A binder for this site has to satisfy a mixed surface, where helices, loops and a short stretch of strand bring aliphatic and aromatic side chains together with lysines and polar groups. It must cover the greasy parts without leaving the polar ones short of partners. The target is an energy transducer TonB family protein from Steroidobacter, possibly a single domain of it. All structures and outcomes here are model predictions, and experiments might show different effects on binding.

Target sequence: MLHEVTPDVPEKISQKIQGHVHVTVRVLVDPTGDVTGVLMENPGPSKYFARLADNAAREWQFIPEDSERARVWLVTFVFTRDGVSTRAIEQ

Starting design, a 79-residue minibinder: NSSSRRVVIDRELLRAMAEFLAGIYSDERAERLARLLRERGVSDRAIDEFLDVLDDYLFEGLPADEAIRRIFEILRKRR

Structure prediction before any mutation:
């Protein structure tokens, strides 16, 4: 992964989280590593956090790679009081 | 007659709503609230509207009194 973009969540918002908020998006990637599309795989119950995840995922940069098949990644954002973690798994 | 217009806001539902109004959020709490609403006959569309009002209150600056007003209006019209 060349560049993972993490949502910048204001402290007053993060401190309202007691537990976890998960958002998983499906990211379409072209041969240059640019994101060409983002679809909600599991947006969770909050439109606010889903939008933060969508906006961040659209700015990710993947390693350039020629492939005859479509490049698709599942990216999960986990929001907690202490910050945001991400995992990316190629499909 | 008009009994289908009412959602029973019992103690269990009220307690779940109060957590959000006190500024506490998580996936588990939101999923529980949605389940409680569905069990009481609230449509999926109305549940989505309810959760959106809570988002606006918690994360987008909607005042608490306006959030409460909108929530009760949604529950009046559910079904």
């Amino acid at each position: 992964m060349l560049h993972e973009v993490t949502p910048d969540v204001p402290e007053k918002i993060s401190q309202k989280i007691q537990g976890h908020v998960h958002v998983t998006v499906r990211v379409l990637v072209d041969p240059t590593g640019d994101v060409t599309g983002v679809l909600m795989e599991n947006p969770g119950p909050s439109k606010y956090f889903a939008r933060l995840a969508d906006n961040a995922a659209r700015e990710w940069q993947f390693i350039p790679e020629d492939s005859e098949r479509a490049r698709v990644w599942l990216v999960t954002f986990v929001f907690t009081r202490d910050g945001v973690s991400t995992r990316a798994i190629e499909q | 007659n008009s009994s289908s217009r009412r959602v029973v806001i019992d103690r269990e539902l009220l307690r779940a709503m109060a957590e959000f109004l006190a500024g506490i959020y998580s996936d588990e709490r939101a999923e529980r609230l949605a389940r409680l609403l569905r069990e009481r006959g609230v449509s999926d569309r109305a549940i989505d509207e309810f959760l959106d009002v809570l988002d606006d209150y918690l994360f987008e600056g909607l005042p608490a009194d306006e959030a409460i007003r909108r929530i009760f209006e949604i529950l009046r019209k559910r079904r």

Each candidate is made from the reference, the best design so far, and compared with it. Swaps are always in the binder.

Problem: Asp27, in the binder's second helix, meets the target's His20, Val21 and His22. Phe59, in the third, lies against the target's Ile13, Lys16, Tyr48 and Phe49. Is a candidate with D27E and F59V predicted to retain, exceed or fall short of the reference's binding?

Solution: It retains it, and the reference stays. Glu27 keeps hydrogen bonding to the target's His22 and trades His20 for Pro45, while Val59 reaches only Ile13 and Tyr48. New packing around that proline may offset the smaller side chain at 59.

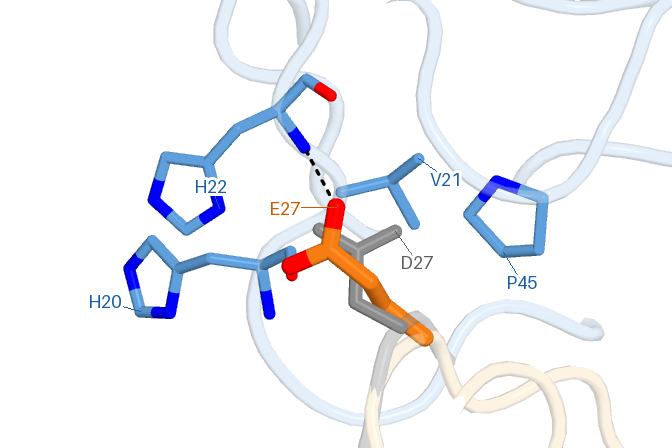
D27E beside the target's His20, Val21, His22 and Pro45, with the old side chain gray, the new one orange and target residues blue. Dashes in these pictures mark polar contacts in a single prediction; the text follows the consensus of the predictions, so the two can differ.

Problem: Arg29, in the second helix, hydrogen bonds to the backbone of the target's Gln18, and Phe59 covers the hydrophobic patch around the target's Phe49. Do R29W and F59I favour or disfavour the predicted complex?

Solution: They strongly disfavour it, and no reliable binding arrangement emerges. Since valine at 59 is tolerated in the previous candidate, losing the phenyl ring is an incomplete explanation. The bulky tryptophan may contribute.

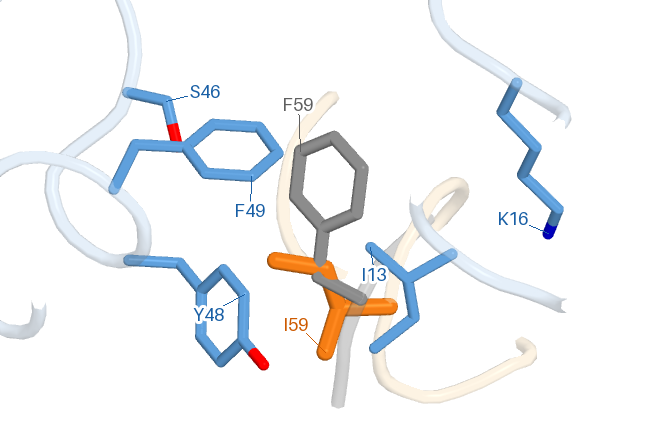
F59I with the target's Ile13, Lys16, Ser46, Tyr48 and Phe49.

Problem: Ala16, in the first helix, has no lasting contact with the target, while Arg29 bonds to the backbone of the target's Gln18. Would you expect A16H with R29K to improve or spoil binding?

Solution: Predicted binding improves, and this candidate becomes the reference. His16 stays out of contact, Lys29 hydrogen bonds to the target's Gln18, and the binder's Ser26 settles against it too, although Asp27 loses some hydrogen bonds. Lysine may suit the glutamine better, but neither swap is tested alone.

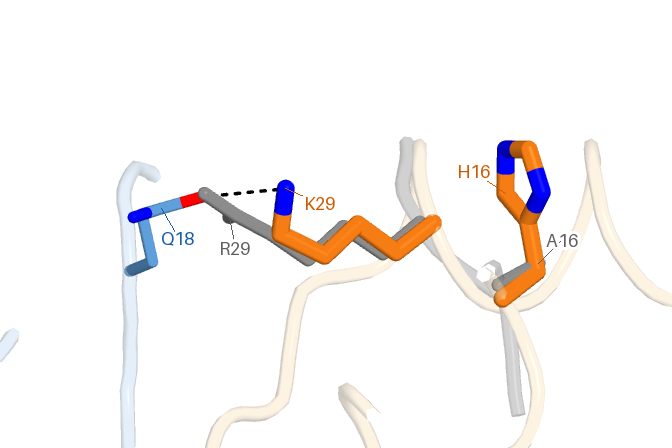
R29K and A16H, with the target's Gln18.

Problem: The binder's loop residue Gly23 grazes the target's Lys16, which Phe59 also touches as it covers Ile13, Tyr48 and Phe49. How does modelled binding with G23E and F59T compare with the reference?

Solution: It falls far short. Glu23 rests against the target's Lys16, but Thr59 keeps only Tyr48, and the binder's Tyr25 loses the target's Val21. A small polar side chain probably covers the hydrophobic patch poorly, and replacing glycine may also strain the loop.

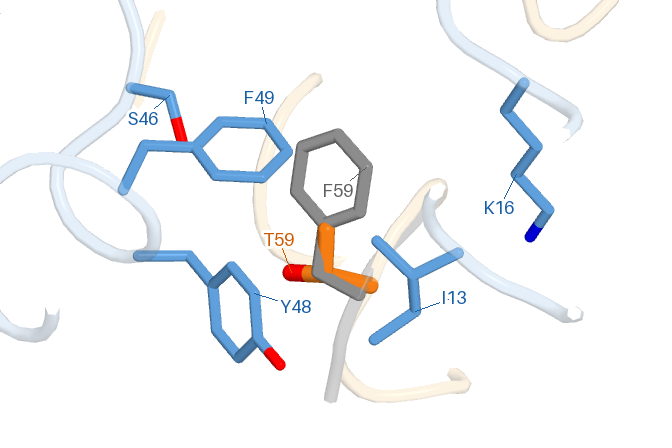
F59T with the target's Ile13, Lys16, Ser46, Tyr48 and Phe49.

Problem: Asp27 now lies against the target's Val21 and Pro45 and hydrogen bonds to the backbone of His22. Is complex formation predicted to be favoured or disfavoured by D27Q?

Solution: Favoured, and Gln27 is carried forward. It keeps the same partners, while the binder's Glu31 gains the target's Pro45 and Asp55 gains a hydrogen bond to the backbone of the target's Lys47. A neutral amide probably pays less than a carboxylate for shedding water beside valine and proline.

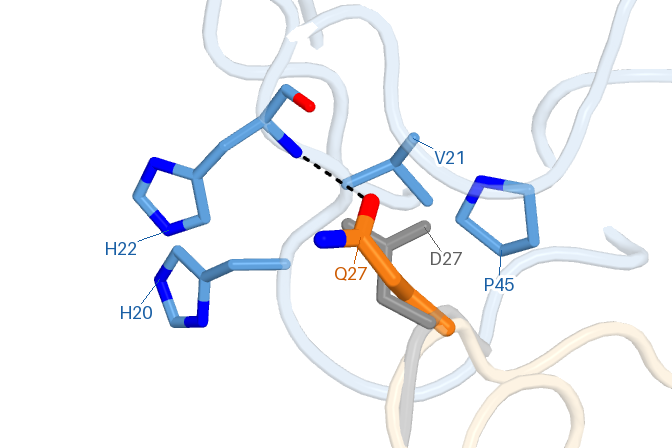
D27Q with the target's His20, Val21, His22 and Pro45.

Problem: The binder's loop residue Ser26 only brushes the target's Gln18, to which Lys29 hydrogen bonds. Can you tell whether S26D with K29L tends to improve or spoil predicted binding?

Solution: It seems to do neither, so the reference stands. Leu29 loses steady contact, but Asp26 leans on the target's Gln18 and hydrogen bonds to it. One polar partner appears to stand in for another.

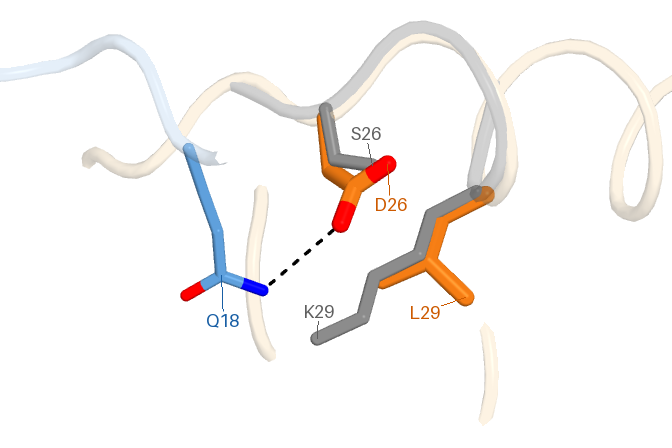
S26D and K29L, with the target's Gln18.

Problem: Asp52, in the third helix, rests against the target's Lys47. Should D52N retain, exceed or fall short of the reference's computed binding?

Solution: It retains it and is not adopted. Asn52 touches the same lysine, suggesting that a negative charge here matters little in this reference.

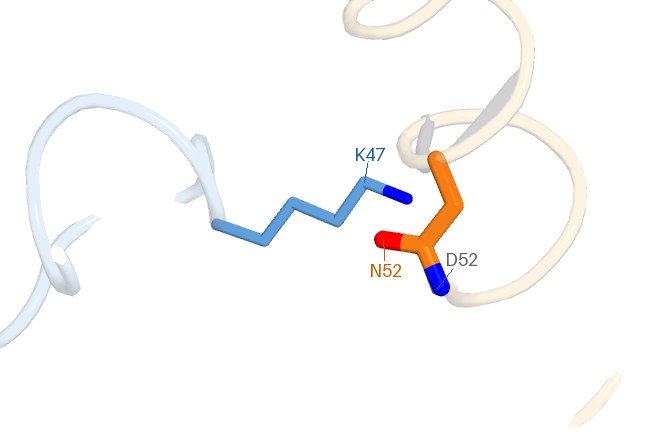
D52N beside the target's Lys47.

Problem: Tyr25, in the binder's loop, pairs its backbone with those of the target's Lys16 and Gln18 and lays its ring against Val21, Ser46 and Phe49. Asp55, in the third helix, hydrogen bonds to the target's Ser46 and the backbone of Lys47 and Tyr48. Do Y25F and D55P favour the modelled complex?

Solution: They heavily disfavour it, leaving no dependable placement. Proline cannot make the carboxylate's hydrogen bonds and tends to disrupt helices, which makes it the likelier cause. The cost of removing the tyrosine hydroxyl remains unknown.

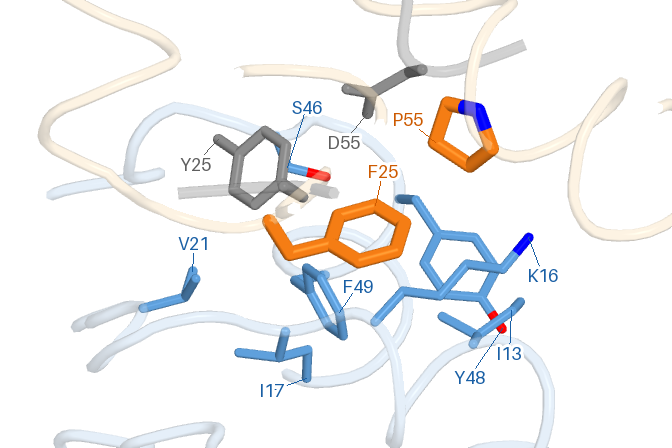
Y25F and D55P with the target's Ile13, Lys16, Ile17, Val21, Ser46, Tyr48 and Phe49.

Problem: Tyr25 makes backbone hydrogen bonds with the target's Lys16 and Gln18, while Gln27 touches the target's Val21, His22 and Pro45. Would Y25P with Q27R be expected to improve or spoil binding?

Solution: The pair badly spoils predicted binding, and the binder's position becomes uncertain. Proline lacks both a backbone NH and an aromatic ring, so it probably undoes the loop's grip. Arginine may add crowding.

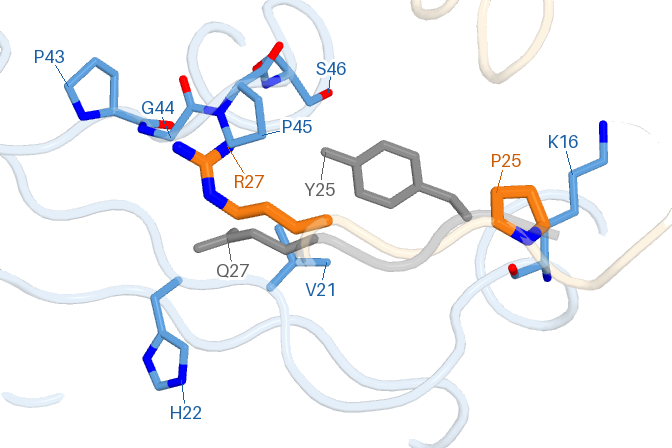
Y25P and Q27R laid onto the earlier design's pose, with the target's Lys16, Val21, His22, Pro43, Gly44, Pro45 and Ser46.

Problem: Ala30, in the second helix, sits against the target's Pro45, and Phe59 against Ile13, Tyr48 and Phe49. With A30E and F59P, does predicted binding match, exceed or fall below the reference?

Solution: It falls far below, with no trustworthy complex. Glutamate brings charge to a nonpolar contact, while proline removes the phenyl ring and may distort the third helix. Either could be responsible.

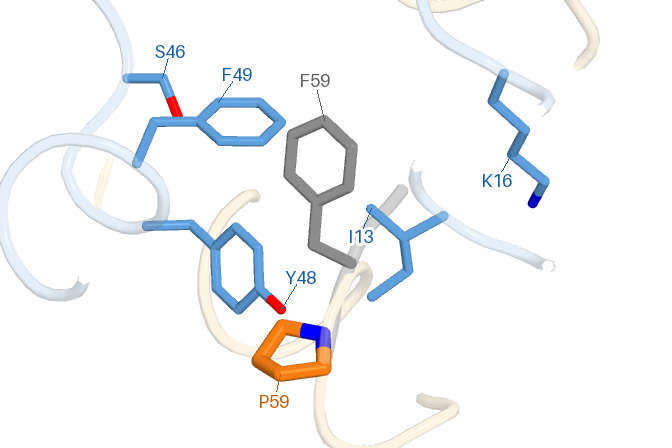
F59P with the target's Ile13, Lys16, Ser46, Tyr48 and Phe49.

Problem: Leu37, in the second helix, makes no steady target contact, and Leu51, in the third, just reaches the target's Pro45. Is the modelled complex favoured or disfavoured by L37M and L51N?

Solution: Favoured, and both swaps enter the reference. Met37 remains out of contact, while Asn51 fits against the target's Pro45. The binder's Asp48 and Asp52 form salt bridges with the target's Lys47, replacing one from Asp56. The third helix may seat better, though the credit cannot be divided between the swaps.

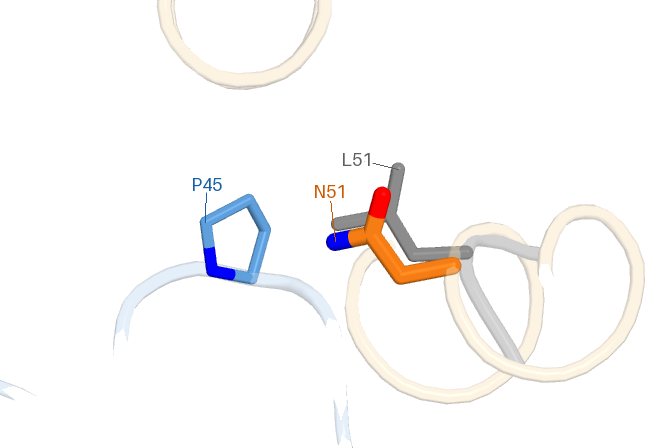
L51N beside the target's Pro45.

Problem: Glu31, in the second helix, lies against the target's Pro45. Do you expect E31M to help or hurt binding?

Solution: It is predicted to do neither, and Glu31 stays. Methionine touches the same proline, so the contact probably needs only the carbon portion of a side chain.

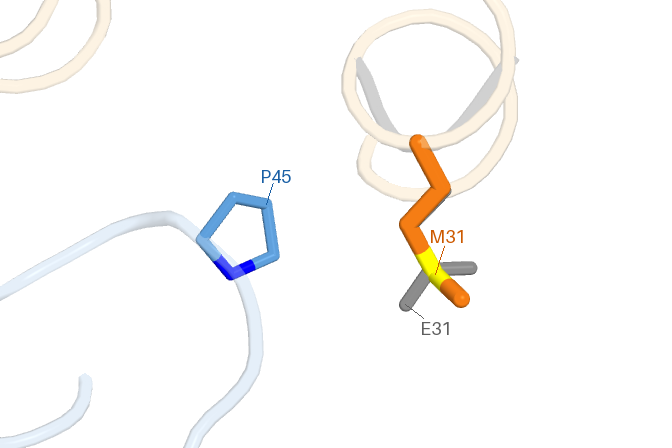
E31M beside the target's Pro45.

Problem: Ala30 touches the target's Pro45, and Phe59 the target's Ile13, Tyr48 and Phe49. Does a candidate with A30Y and F59Y keep, surpass or fall short of the reference's modelled binding?

Solution: It falls short by a wide margin and cannot be placed with confidence. Tyrosine may be too large for alanine's space, or the added hydroxyl at 59 may sit badly among nonpolar neighbours.

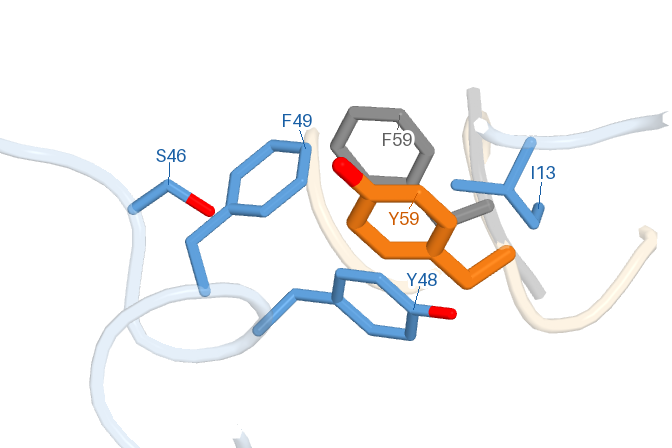
F59Y laid onto the earlier design's pose, with the target's Ile13, Ser46, Tyr48 and Phe49.

Problem: Ala30 and Asn51 both rest on the target's Pro45, from different helices. Are A30R and N51Q predicted to favour or disfavour the complex?

Solution: They disfavour it. Arg30 still meets the proline, but Gln51 hardly does, and the binder's Asp55 and Glu60 lose their packing against the target's Tyr48. The longer side chains may nudge the third helix out of place.

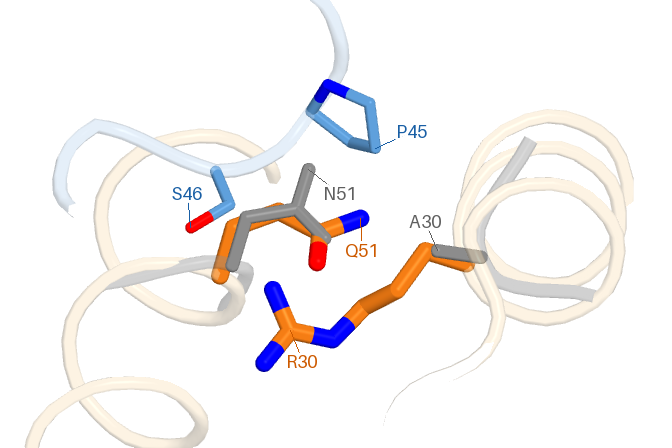
A30R and N51Q with the target's Pro45 and Ser46.

Problem: Leu58, in the third helix, hydrogen bonds through its backbone to the target's Lys16, and neighbouring Phe59 covers the hydrophobic patch. Would L58F with F59Y tend to improve or spoil computed binding?

Solution: They spoil it severely, and no convincing arrangement is found. Both candidates containing Tyr59 fare this way, which casts suspicion on its hydroxyl, but each carries another enlarged side chain that could be to blame.

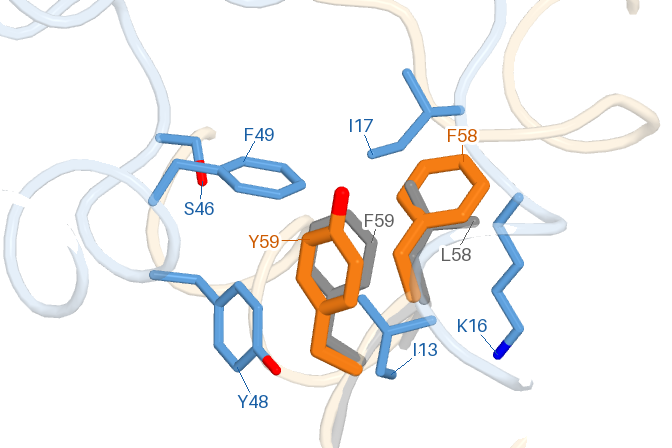
F59Y and L58F laid onto the earlier design's pose, with the target's Ile13, Lys16, Ile17, Ser46, Tyr48 and Phe49.

Problem: Glu31 touches the target's Pro45, and Glu60, in the loop after the third helix, touches the target's Tyr48. Where do E31F and E60K leave predicted binding relative to the reference?

Solution: About level, so neither is kept. Phe31 spreads over the target's Gly44 and Pro45, while Lys60 only skims Tyr48. A small gain may cancel a small loss, or both positions may simply be permissive.

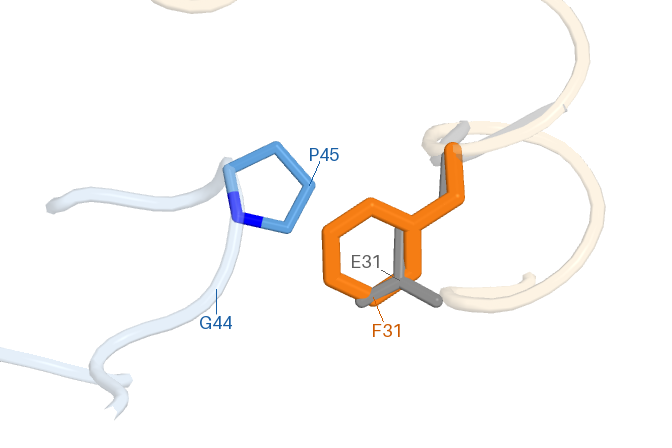
E31F with the target's Gly44 and Pro45.

Problem: Gly23 grazes the target's Lys16, while Tyr25 pairs with the target's backbone and covers Val21 and Phe49. Is modelled complex formation favoured or disfavoured by G23W and Y25K?

Solution: Strongly disfavoured. Trp23 leans on the target's Gln18. Lys25 keeps the backbone pairing but trades Val21 and Phe49 for Ser46 and a hydrogen bond to the backbone of Pro45. The binder's Lys29 also loses its bond to Gln18. Backbone pairing alone seems insufficient, though the tryptophan may share the blame.

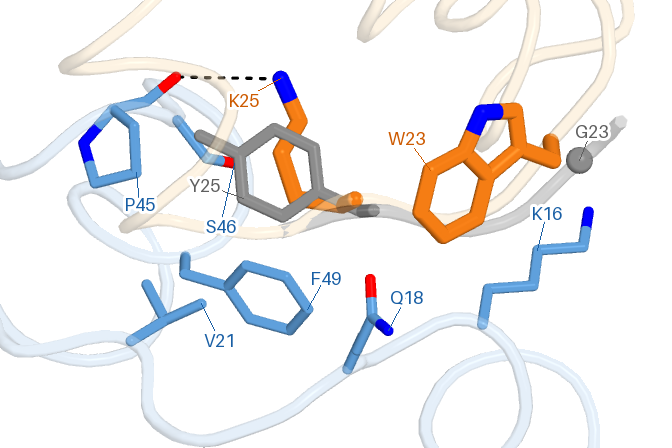
Y25K and G23W with the target's Lys16, Gln18, Val21, Pro45, Ser46 and Phe49.

Problem: Asp55 hydrogen bonds to the target's Ser46 and the backbone of Lys47 and Tyr48, and also nestles against Tyr48. Could you say whether D55E is expected to improve or spoil binding?

Solution: It weakens predicted binding. Glu55 keeps the hydrogen bonds, but neither it nor the binder's Glu60 packs against the target's Tyr48. The extra methylene probably holds the helix a little farther away, so length matters as well as charge.

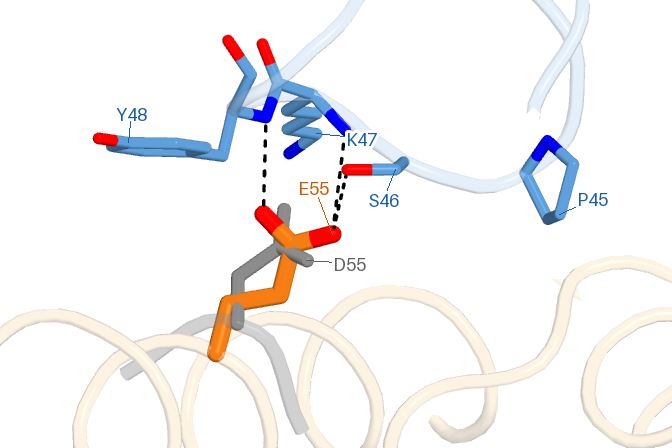
D55E with the target's Pro45, Ser46, Lys47 and Tyr48.

Problem: Leu58 meets the target's Lys16 through a backbone hydrogen bond. Does L58Q retain, exceed or fall short of the reference's predicted binding?

Solution: It falls far short. The backbone bond survives, but the binder's Ile24 loses the target's Lys16 and Asp55 loses its packing against Tyr48. These changes hardly explain so large a drop. Leucine may support the binder's own packing, holding the loop and third helix in position.

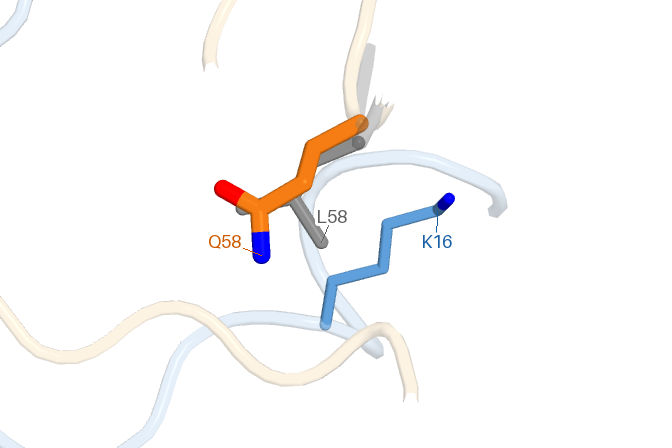
L58Q beside the target's Lys16.

The best design overall carries A16H, D27Q, R29K, L37M and L51N. It is predicted to bind far better than the starting design, with a confidently modelled interface.

Final sequence: NSSSRRVVIDRELLRHMAEFLAGIYSQEKAERLARLMRERGVSDRAIDEFNDVLDDYLFEGLPADEAIRRIFEILRKRR

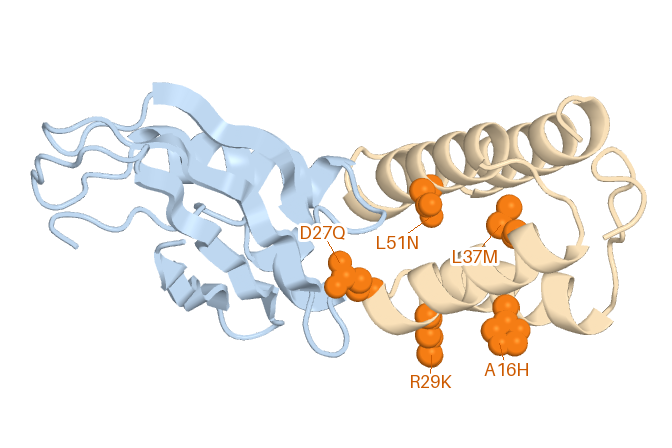
The whole final complex, with the target pale blue, the binder pale orange and side chains that differ from the start as orange spheres.

The predictions favour a binder that pairs its loop backbone with the target's Lys16 and Gln18 and covers the nearby hydrophobic surface. Tyr25 does both, reaching the target's Val21 and Phe49, while Phe59 covers Ile13, Tyr48 and Phe49. Position 59 appears to want a nonpolar side chain, with valine tolerated in one pairing. Single swaps give the clearest preferences: glutamine over aspartate at 27, beside the target's Val21 and His22; aspartate over glutamate at 55, against the target's Ser46, Lys47 and Tyr48; and leucine over glutamine at 58.

Paired swaps suggest keeping compact residues at 30 and 51 around the target's Pro45, and a hydrogen bonding partner for its Gln18 at 29 or 26. Acidic residues at 48 and 52 meet the target's Lys47, though the charge at 52 is dispensable where tested, and position 31 accepts varied side chains. The predictions argue against proline at 25, 55 or 59, polar groups at 59, and large replacements for Gly23 or Ala30, although each of these warnings comes from candidates carrying a second swap.